# Side-chain replacements in a minibinder against SecB

The target is the preprotein translocase subunit SecB from Lachnospiraceae.

Target sequence: MISNFAECFVPEQEFYLDKISYNRIEKNEETQEYLLNCIDSLEATVIEDKVNLIVRRTVRFEPQEIFELTISFGVVLKIKEEKQVEYDWNSINLADEFQMNGNFVLDNIMSRISLLVAEITSSFGQNPIIVPPMIAQKN

Starting binder sequence: QEKRPILVPYDEPEEKKLDGNTKIWTADFLVYWVDPDDEEELKEVLKRGEKKTEELKEKRKKQ

In silico complex, binder last:
Amino acid sequence: MISNFAECFVPEQEFYLDKISYNRIEKNEETQEYLLNCIDSLEATVIEDKVNLIVRRTVRFEPQEIFELTISFGVVLKIKEEKQVEYDWNSINLADEFQMNGNFVLDNIMSRISLLVAEITSSFGQNPIIVPPMIAQKN
Amino acid sequence: QEKRPILVPYDEPEEKKLDGNTKIWTADFLVYWVDPDDEEELKEVLKRGEKKTEELKEKRKKQ
Repeated sequence: MISNFAECFVPEQEFYLDKISYNRIEKNEETQEYLLNCIDSLEATVIEDKVNLIVRRTVRFEPQEIFELTISFGVVLKIKEEKQVEYDWNSINLADEFQMNGNFVLDNIMSRISLLVAEITSSFGQNPIIVPPMIAQKN
Repeated sequence: QEKRPILVPYDEPEEKKLDGNTKIWTADFLVYWVDPDDEEELKEVLKRGEKKTEELKEKRKKQ
């Protein structure tokens, strides 16, 4: 359990685009109904005094037609020196910590992902697909 | 006249924890291309989406 999770990190954040993958898939004209799958993933790893957070969203159709789109951003967060010794960072469930207390970085990442999804899906002569700019929550 | 993709939530979001501090969330949406200014069509597809969601819940209770 970490107190004031956001305060454990140096304010500087190193954002980077990890992956963009768009694959056009031929549409079967007989298909009349689609599900859109939104698959979000969060992976946090500790390397020395840093946490590397990768957030990925895949948007695809079921049946697999039309397209599949994956967007992944990474951010590197440096752990403050005094916090490095306060906790055993390799034993912490960081995915849970970021899910519960990670809005300080996740809000920006998910907004960037949602923007790219809208931009890319609207580039092909159709209206944009707007997927909520937050990781899905269970009721 | 302009049709837009309308997303209707379909099923509860699913959360899965994987190895290595990885979590995955899946949310599904029914997709309908409708003119949002056509109120009758919009109401119909929203109703259709709700009905499909209820049918899914009933099917799972029997399994």

All structures and binding effects described here are computed predictions, not measurements.

Variant 1. V31T underperforms the starting design in silico, leaving that design as the incumbent. On the binder's third strand, V31 pairs its backbone with target Y34 and rests against target L36. Threonine keeps the pairing but leans on Y34 instead, suggesting that a hydroxyl is a poor partner for the leucine.

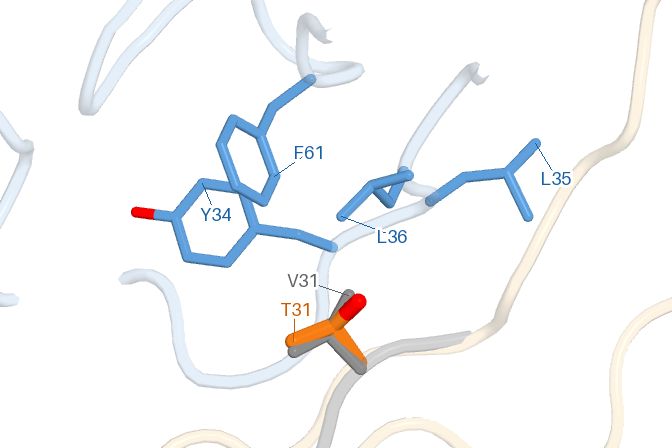
V31T with target Y34, L35, L36 and F61, showing the old side chain in gray, the new in orange and target residues in blue. In every panel, a dashed line is a polar contact in that particular model; the discussion ignores those that don't recur across predictions.

Variant 2. I24V/A27G/F29Y reduces predicted binding. All three lie on the third strand: position 24 stays peripheral, G27 still pairs with target C38, and Y29 adds target V131 to its L36 and P132 contacts. The contacts show no obvious cost, though glycine may loosen the strand.

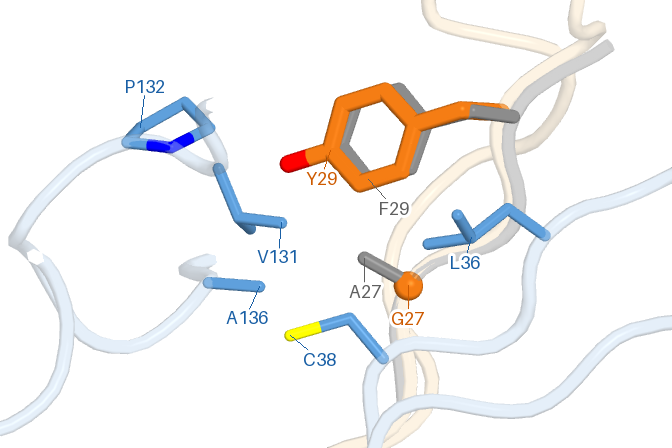
F29Y and A27G with target L36, C38, V131, P132 and A136.

Variant 3. F29T leaves predicted binding about the same and is not kept. Threonine holds the backbone bond and packing with target L36 but no longer reaches target P132, so the ring appears dispensable here.

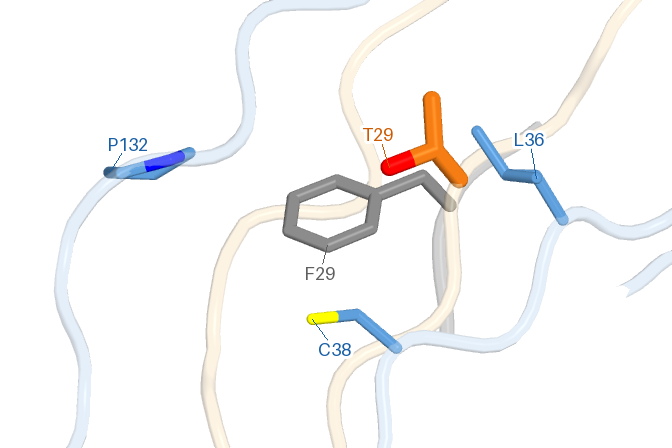
F29T beside target L36, C38 and P132.

Variant 4. G20I performs on a par with the incumbent in silico and is set aside. The loop glycine has no lasting contact, whereas isoleucine meets target N93 and forms backbone hydrogen bonds with target L94 and A95. A larger interface is not necessarily a better one.

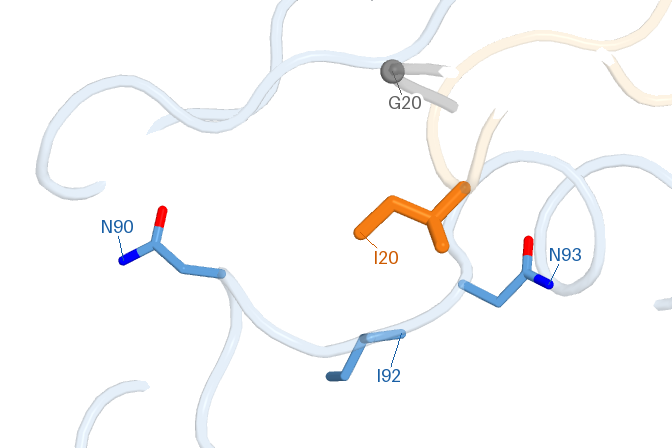
G20I near target N90, I92 and N93, with the old binder superimposed on the new pose.

Variant 5. E12Q/T22D/L30E is a poorer predicted binder. Loop position 12 has no stable partner either way, and D22 still touches target E43. E30 largely gives up leucine's packing against target L35, and binder K52 loses its salt bridge to target E33. Putting charge at a hydrophobic contact is one plausible cause.

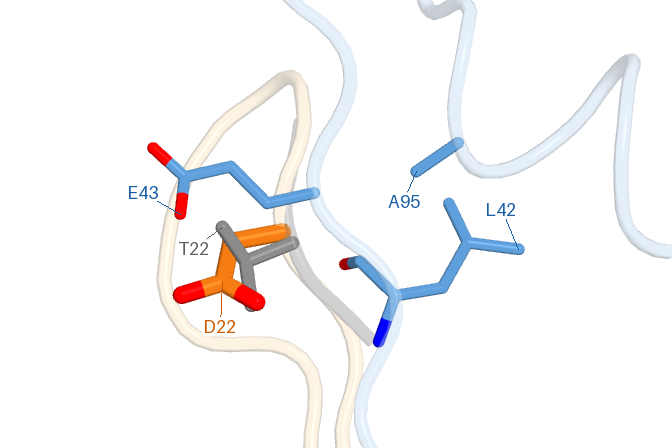
T22D with target L42, E43 and A95.

Variant 6. T53N improves predicted binding and becomes the incumbent. Neither residue at this position in the binder's helix makes a persistent target contact, so the interface does not explain the gain.

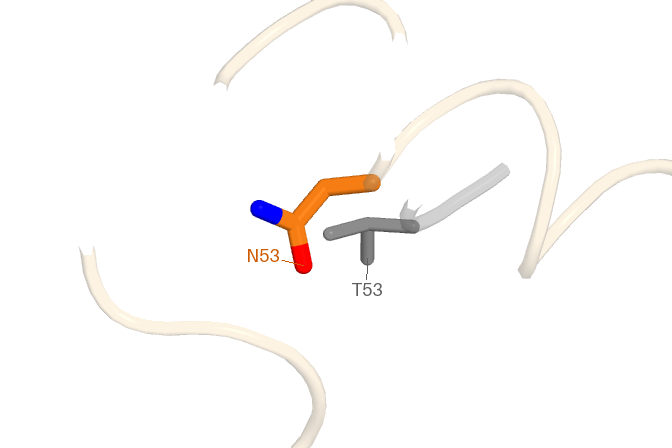
T53N, with no target residue near enough to draw.

Variant 7. P13W/K23L/W25Y sharply reduces predicted binding. W13 loses the loop's contacts with target A136 and Q137, and L23 gives up lysine's salt bridge to target D96 and hydrogen bond to target Q99. Y25 bonds to Q99 but leaves target L42, while binder E15 loses its own Q99 bond. Disruption of this polar network may contribute.

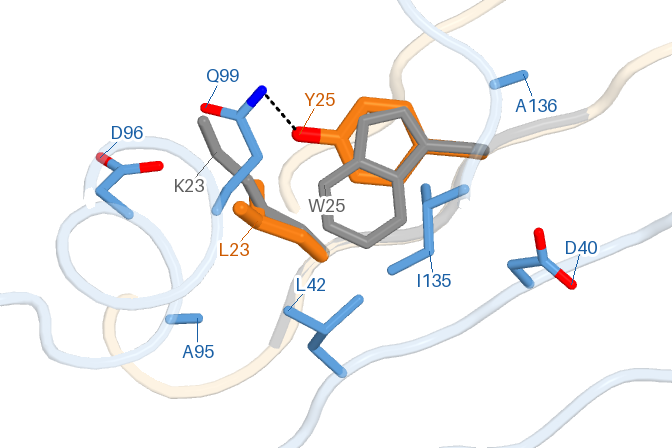
W25Y and K23L among target D40, L42, A95, D96, Q99, I135 and A136.

Variant 8. R4K/N21S/L30I is a much poorer predicted binder. K4 still meets target N127, and I30 retains target L35 while adding E33. In the loop, the shorter S21 keeps its backbone bond to target A44 but loses the packing there. These modest differences hardly account for so large a drop.

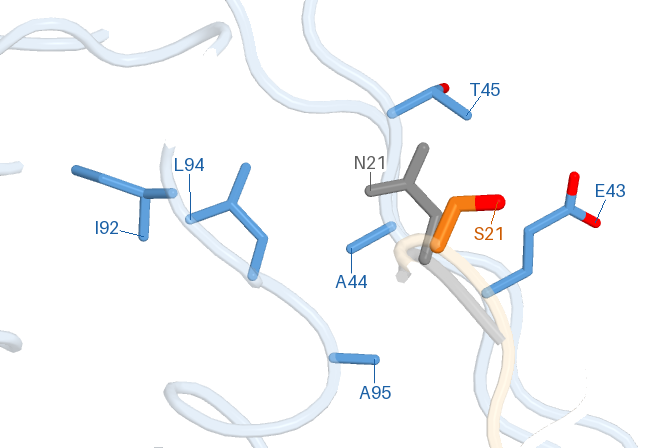
N21S with target E43, A44, T45, I92, L94 and A95.

Variant 9. P5T/E15L/T26V underperforms by a wide margin in silico. T5, on the first strand, loses proline's contact with target I129. L15, on the second, cannot hydrogen-bond to target Q99, and the salt bridge from binder K17 to target D96 also disappears. V26 gains packing against target I39, apparently too little to compensate.

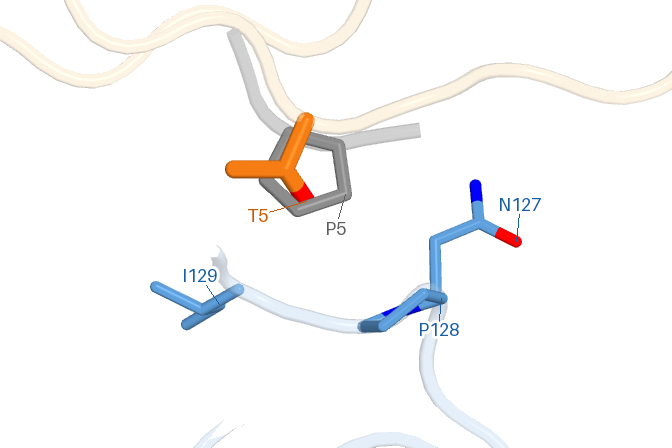
P5T beside target N127, P128 and I129.

Variant 10. With K3N/E12Q/F29L, predicted binding is reduced. Position 3 remains marginal, Q12 loses a glancing approach to target K138, and L29 keeps target L36 but not P132. Since F29T tolerates losing P132, the cause may lie elsewhere, perhaps in the charges removed from the binder's loops.

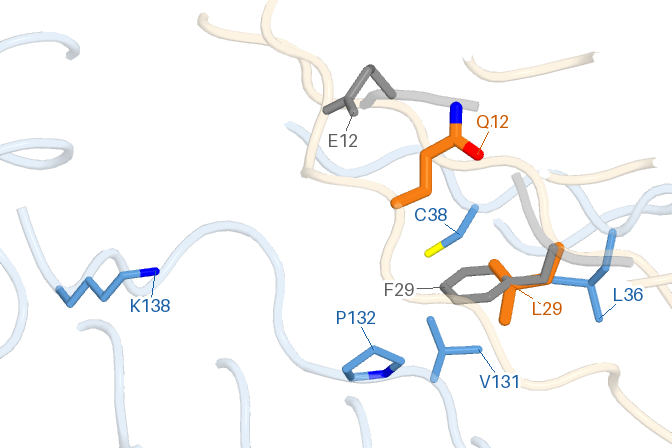
F29L and E12Q with target L36, C38, V131, P132 and K138.

Variant 11. E2Q/K23E/L30M greatly reduces predicted binding. Q2 drops a hydrogen bond to target N127, while M30 preserves contact with target L35. The likeliest cause is E23, which puts a like charge beside target D96 in place of a salt bridge. Target Q99 also loses its hydrogen bonds from binder positions 15 and 23.

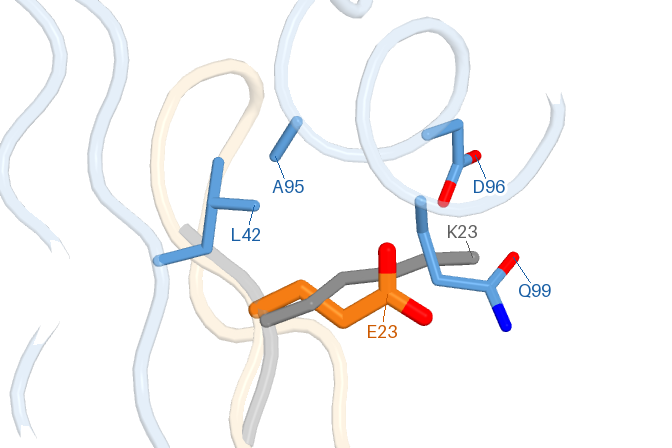
K23E with target L42, A95, D96 and Q99.

Variant 12. P5V/E15L/A27V is a far poorer predicted binder. V5 retains target I129 and V27 stays paired with target C38, but L15 again forfeits the bond to target Q99. That loss, shared with variant 9, points to E15, although extra bulk at position 27 could also matter.

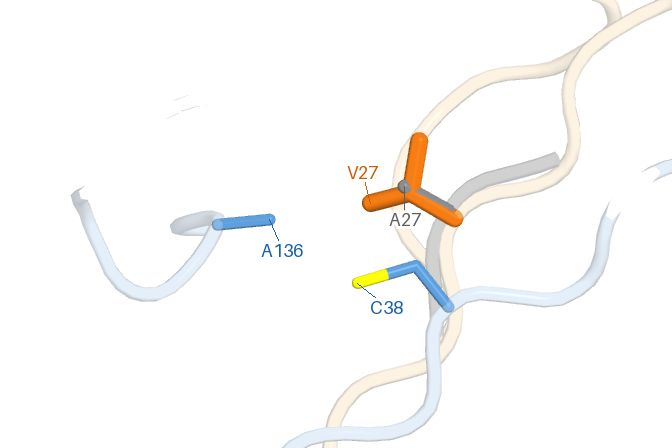
A27V beside target C38 and A136.

Variant 13. T22V/W25F/F29Y outperforms the incumbent in silico and takes its place, carrying T53N along. V22 settles against target E43, which threonine only grazes. F25 keeps tryptophan's contacts with target D40, L42, Q99 and I135, shedding S41, and Y29 retains target L36 and P132. Valine's preference for strands or the smaller ring's fit may help, but their contributions cannot be separated.

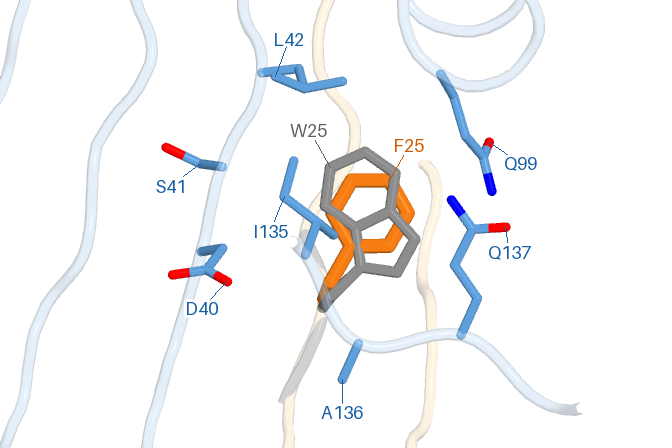
W25F among target D40, S41, L42, Q99, I135, A136 and Q137.

Variant 14. K17Q/G20K/D28T leaves predicted binding essentially unchanged, and the incumbent stays. Q17 exchanges the salt bridge with target D96 for a hydrogen bond to target N93. K20 adds bonds to the target backbone at N90, L94 and A95, while T28 reproduces aspartate's contacts with target L35 and N37. The lost bridge is presumably either minor or compensated.

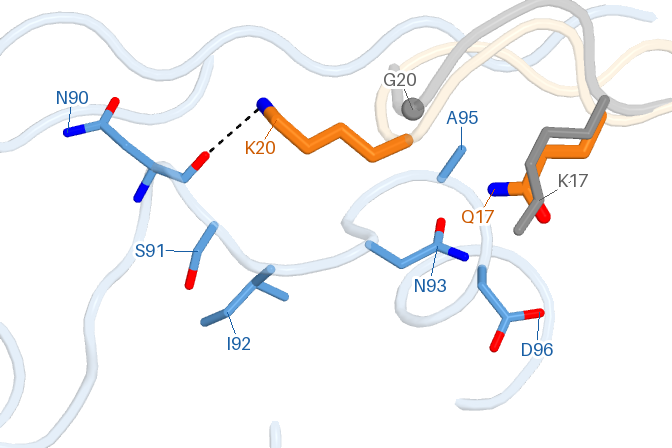
G20K and K17Q with target N90, S91, I92, N93, A95 and D96.

Variant 15. E2D/G20K/D28T roughly matches the incumbent in silico and is not adopted. D2 only brushes target N127, T28 again stands in for aspartate, and K20 makes the same backbone bonds. Even with binder K17 retained, the added loop contacts bring no evident benefit.

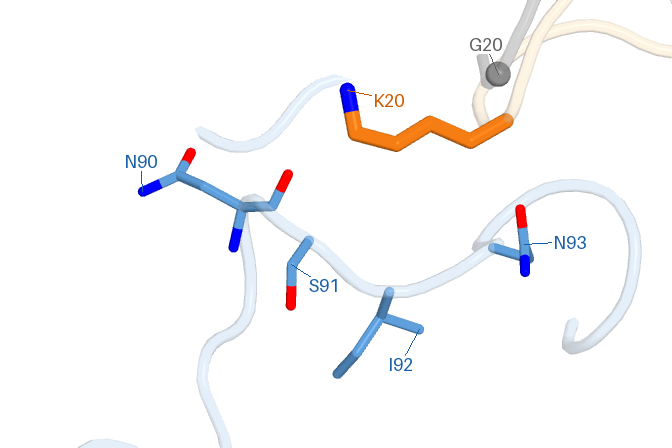
G20K beside target N90, S91, I92 and N93.

Variant 16. R4I/L18I/G20K is a comparable predicted binder, so the incumbent stands. I4 touches target N127 as arginine does, suggesting that this contact needs no charge, and position 18 still has no regular partner. K20 once more bonds to target N90, L94 and A95 without a net gain.

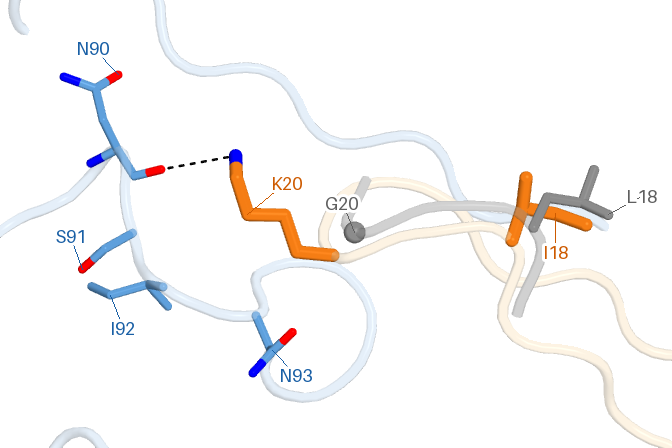
G20K and L18I with target N90, S91, I92 and N93.

Variant 17. Y10V/E15R/A27L underperforms heavily in silico. The smaller V10 scarcely reaches target L35, R15 loses the bond to target Q99, and L27 keeps only the backbone pairing with target C38. As in variant 12, removal of E15 coincides with a larger residue at 27, and either could contribute alongside the lost tyrosine packing.

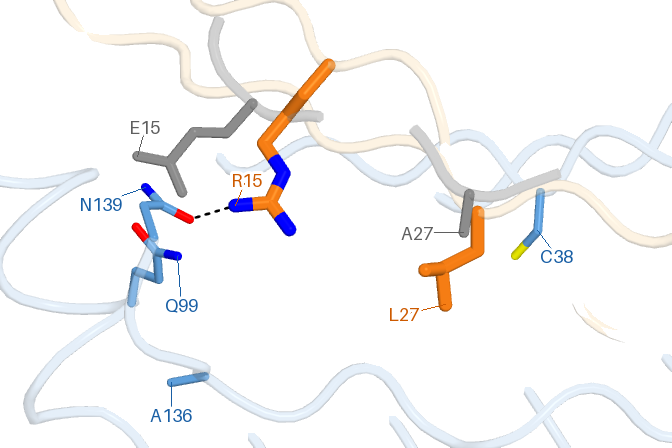
A27L and E15R with target C38, Q99, A136 and N139.

Variant 18. E12A strongly reduces predicted binding. Both glutamate and alanine merely skim target K138, so direct contacts do not explain the result. Longer-range attraction or an effect on the binder loop's shape is possible, and either would fit the two poorer variants containing E12Q.

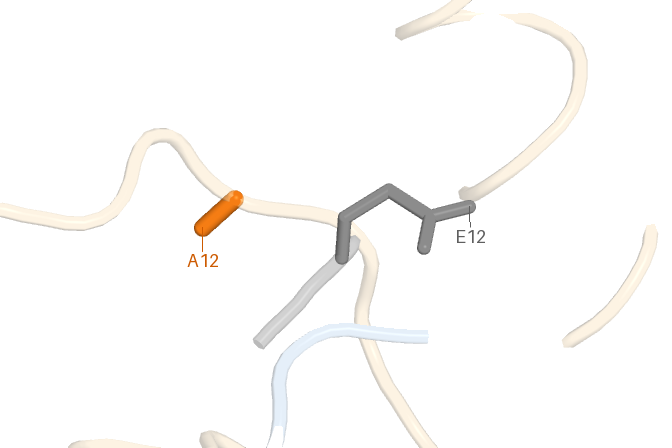
E12A, with the old binder superimposed on the new pose and no target residue near enough to draw.

The best design is variant 13, which carries T22V/W25F/F29Y/T53N and is a far better predicted binder than the starting design.

Final sequence: QEKRPILVPYDEPEEKKLDGNVKIFTADYLVYWVDPDDEEELKEVLKRGEKKNEELKEKRKKQ

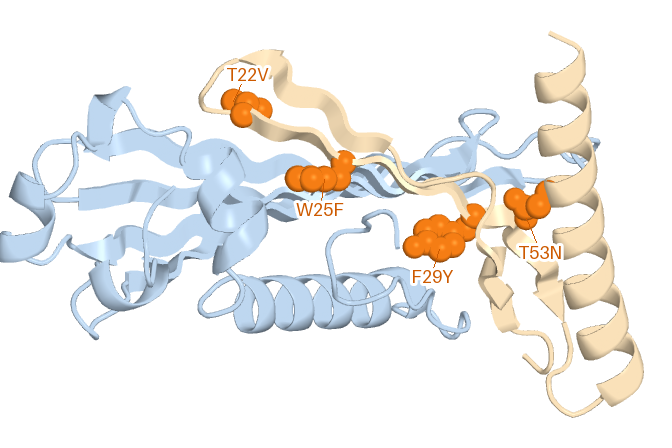
The final complex, with the target in pale blue, the binder in pale orange and side chains that differ from the start as orange spheres.

The predictions favor a binder whose residues 21 to 31 pair, backbone to backbone, with the target strand from A44 to Y34. Along it, the best design sets hydrophobic side chains against the target's own: F25 on target L42 and I135, L30 on target L35, and V31 on target L36. Binder position 29 accepts a ring or threonine. V22, F25 and Y29 are favored as a group, and N53 individually, for reasons the contacts do not reveal.

Among the binder's polar residues, the predictions favor lysine at 23, facing target D96 and Q99, and glutamate at 15, bonding to Q99, although both inferences rest on combined replacements. The case for keeping binder E12 is more direct, despite its scant contact.

The replacements to avoid are E12A and V31T and, less certainly, an acid at binder position 23 or 30, loss of E15, or a departure from alanine at 27. Extra contacts from binder position 20 are tolerated but bring no predicted gain.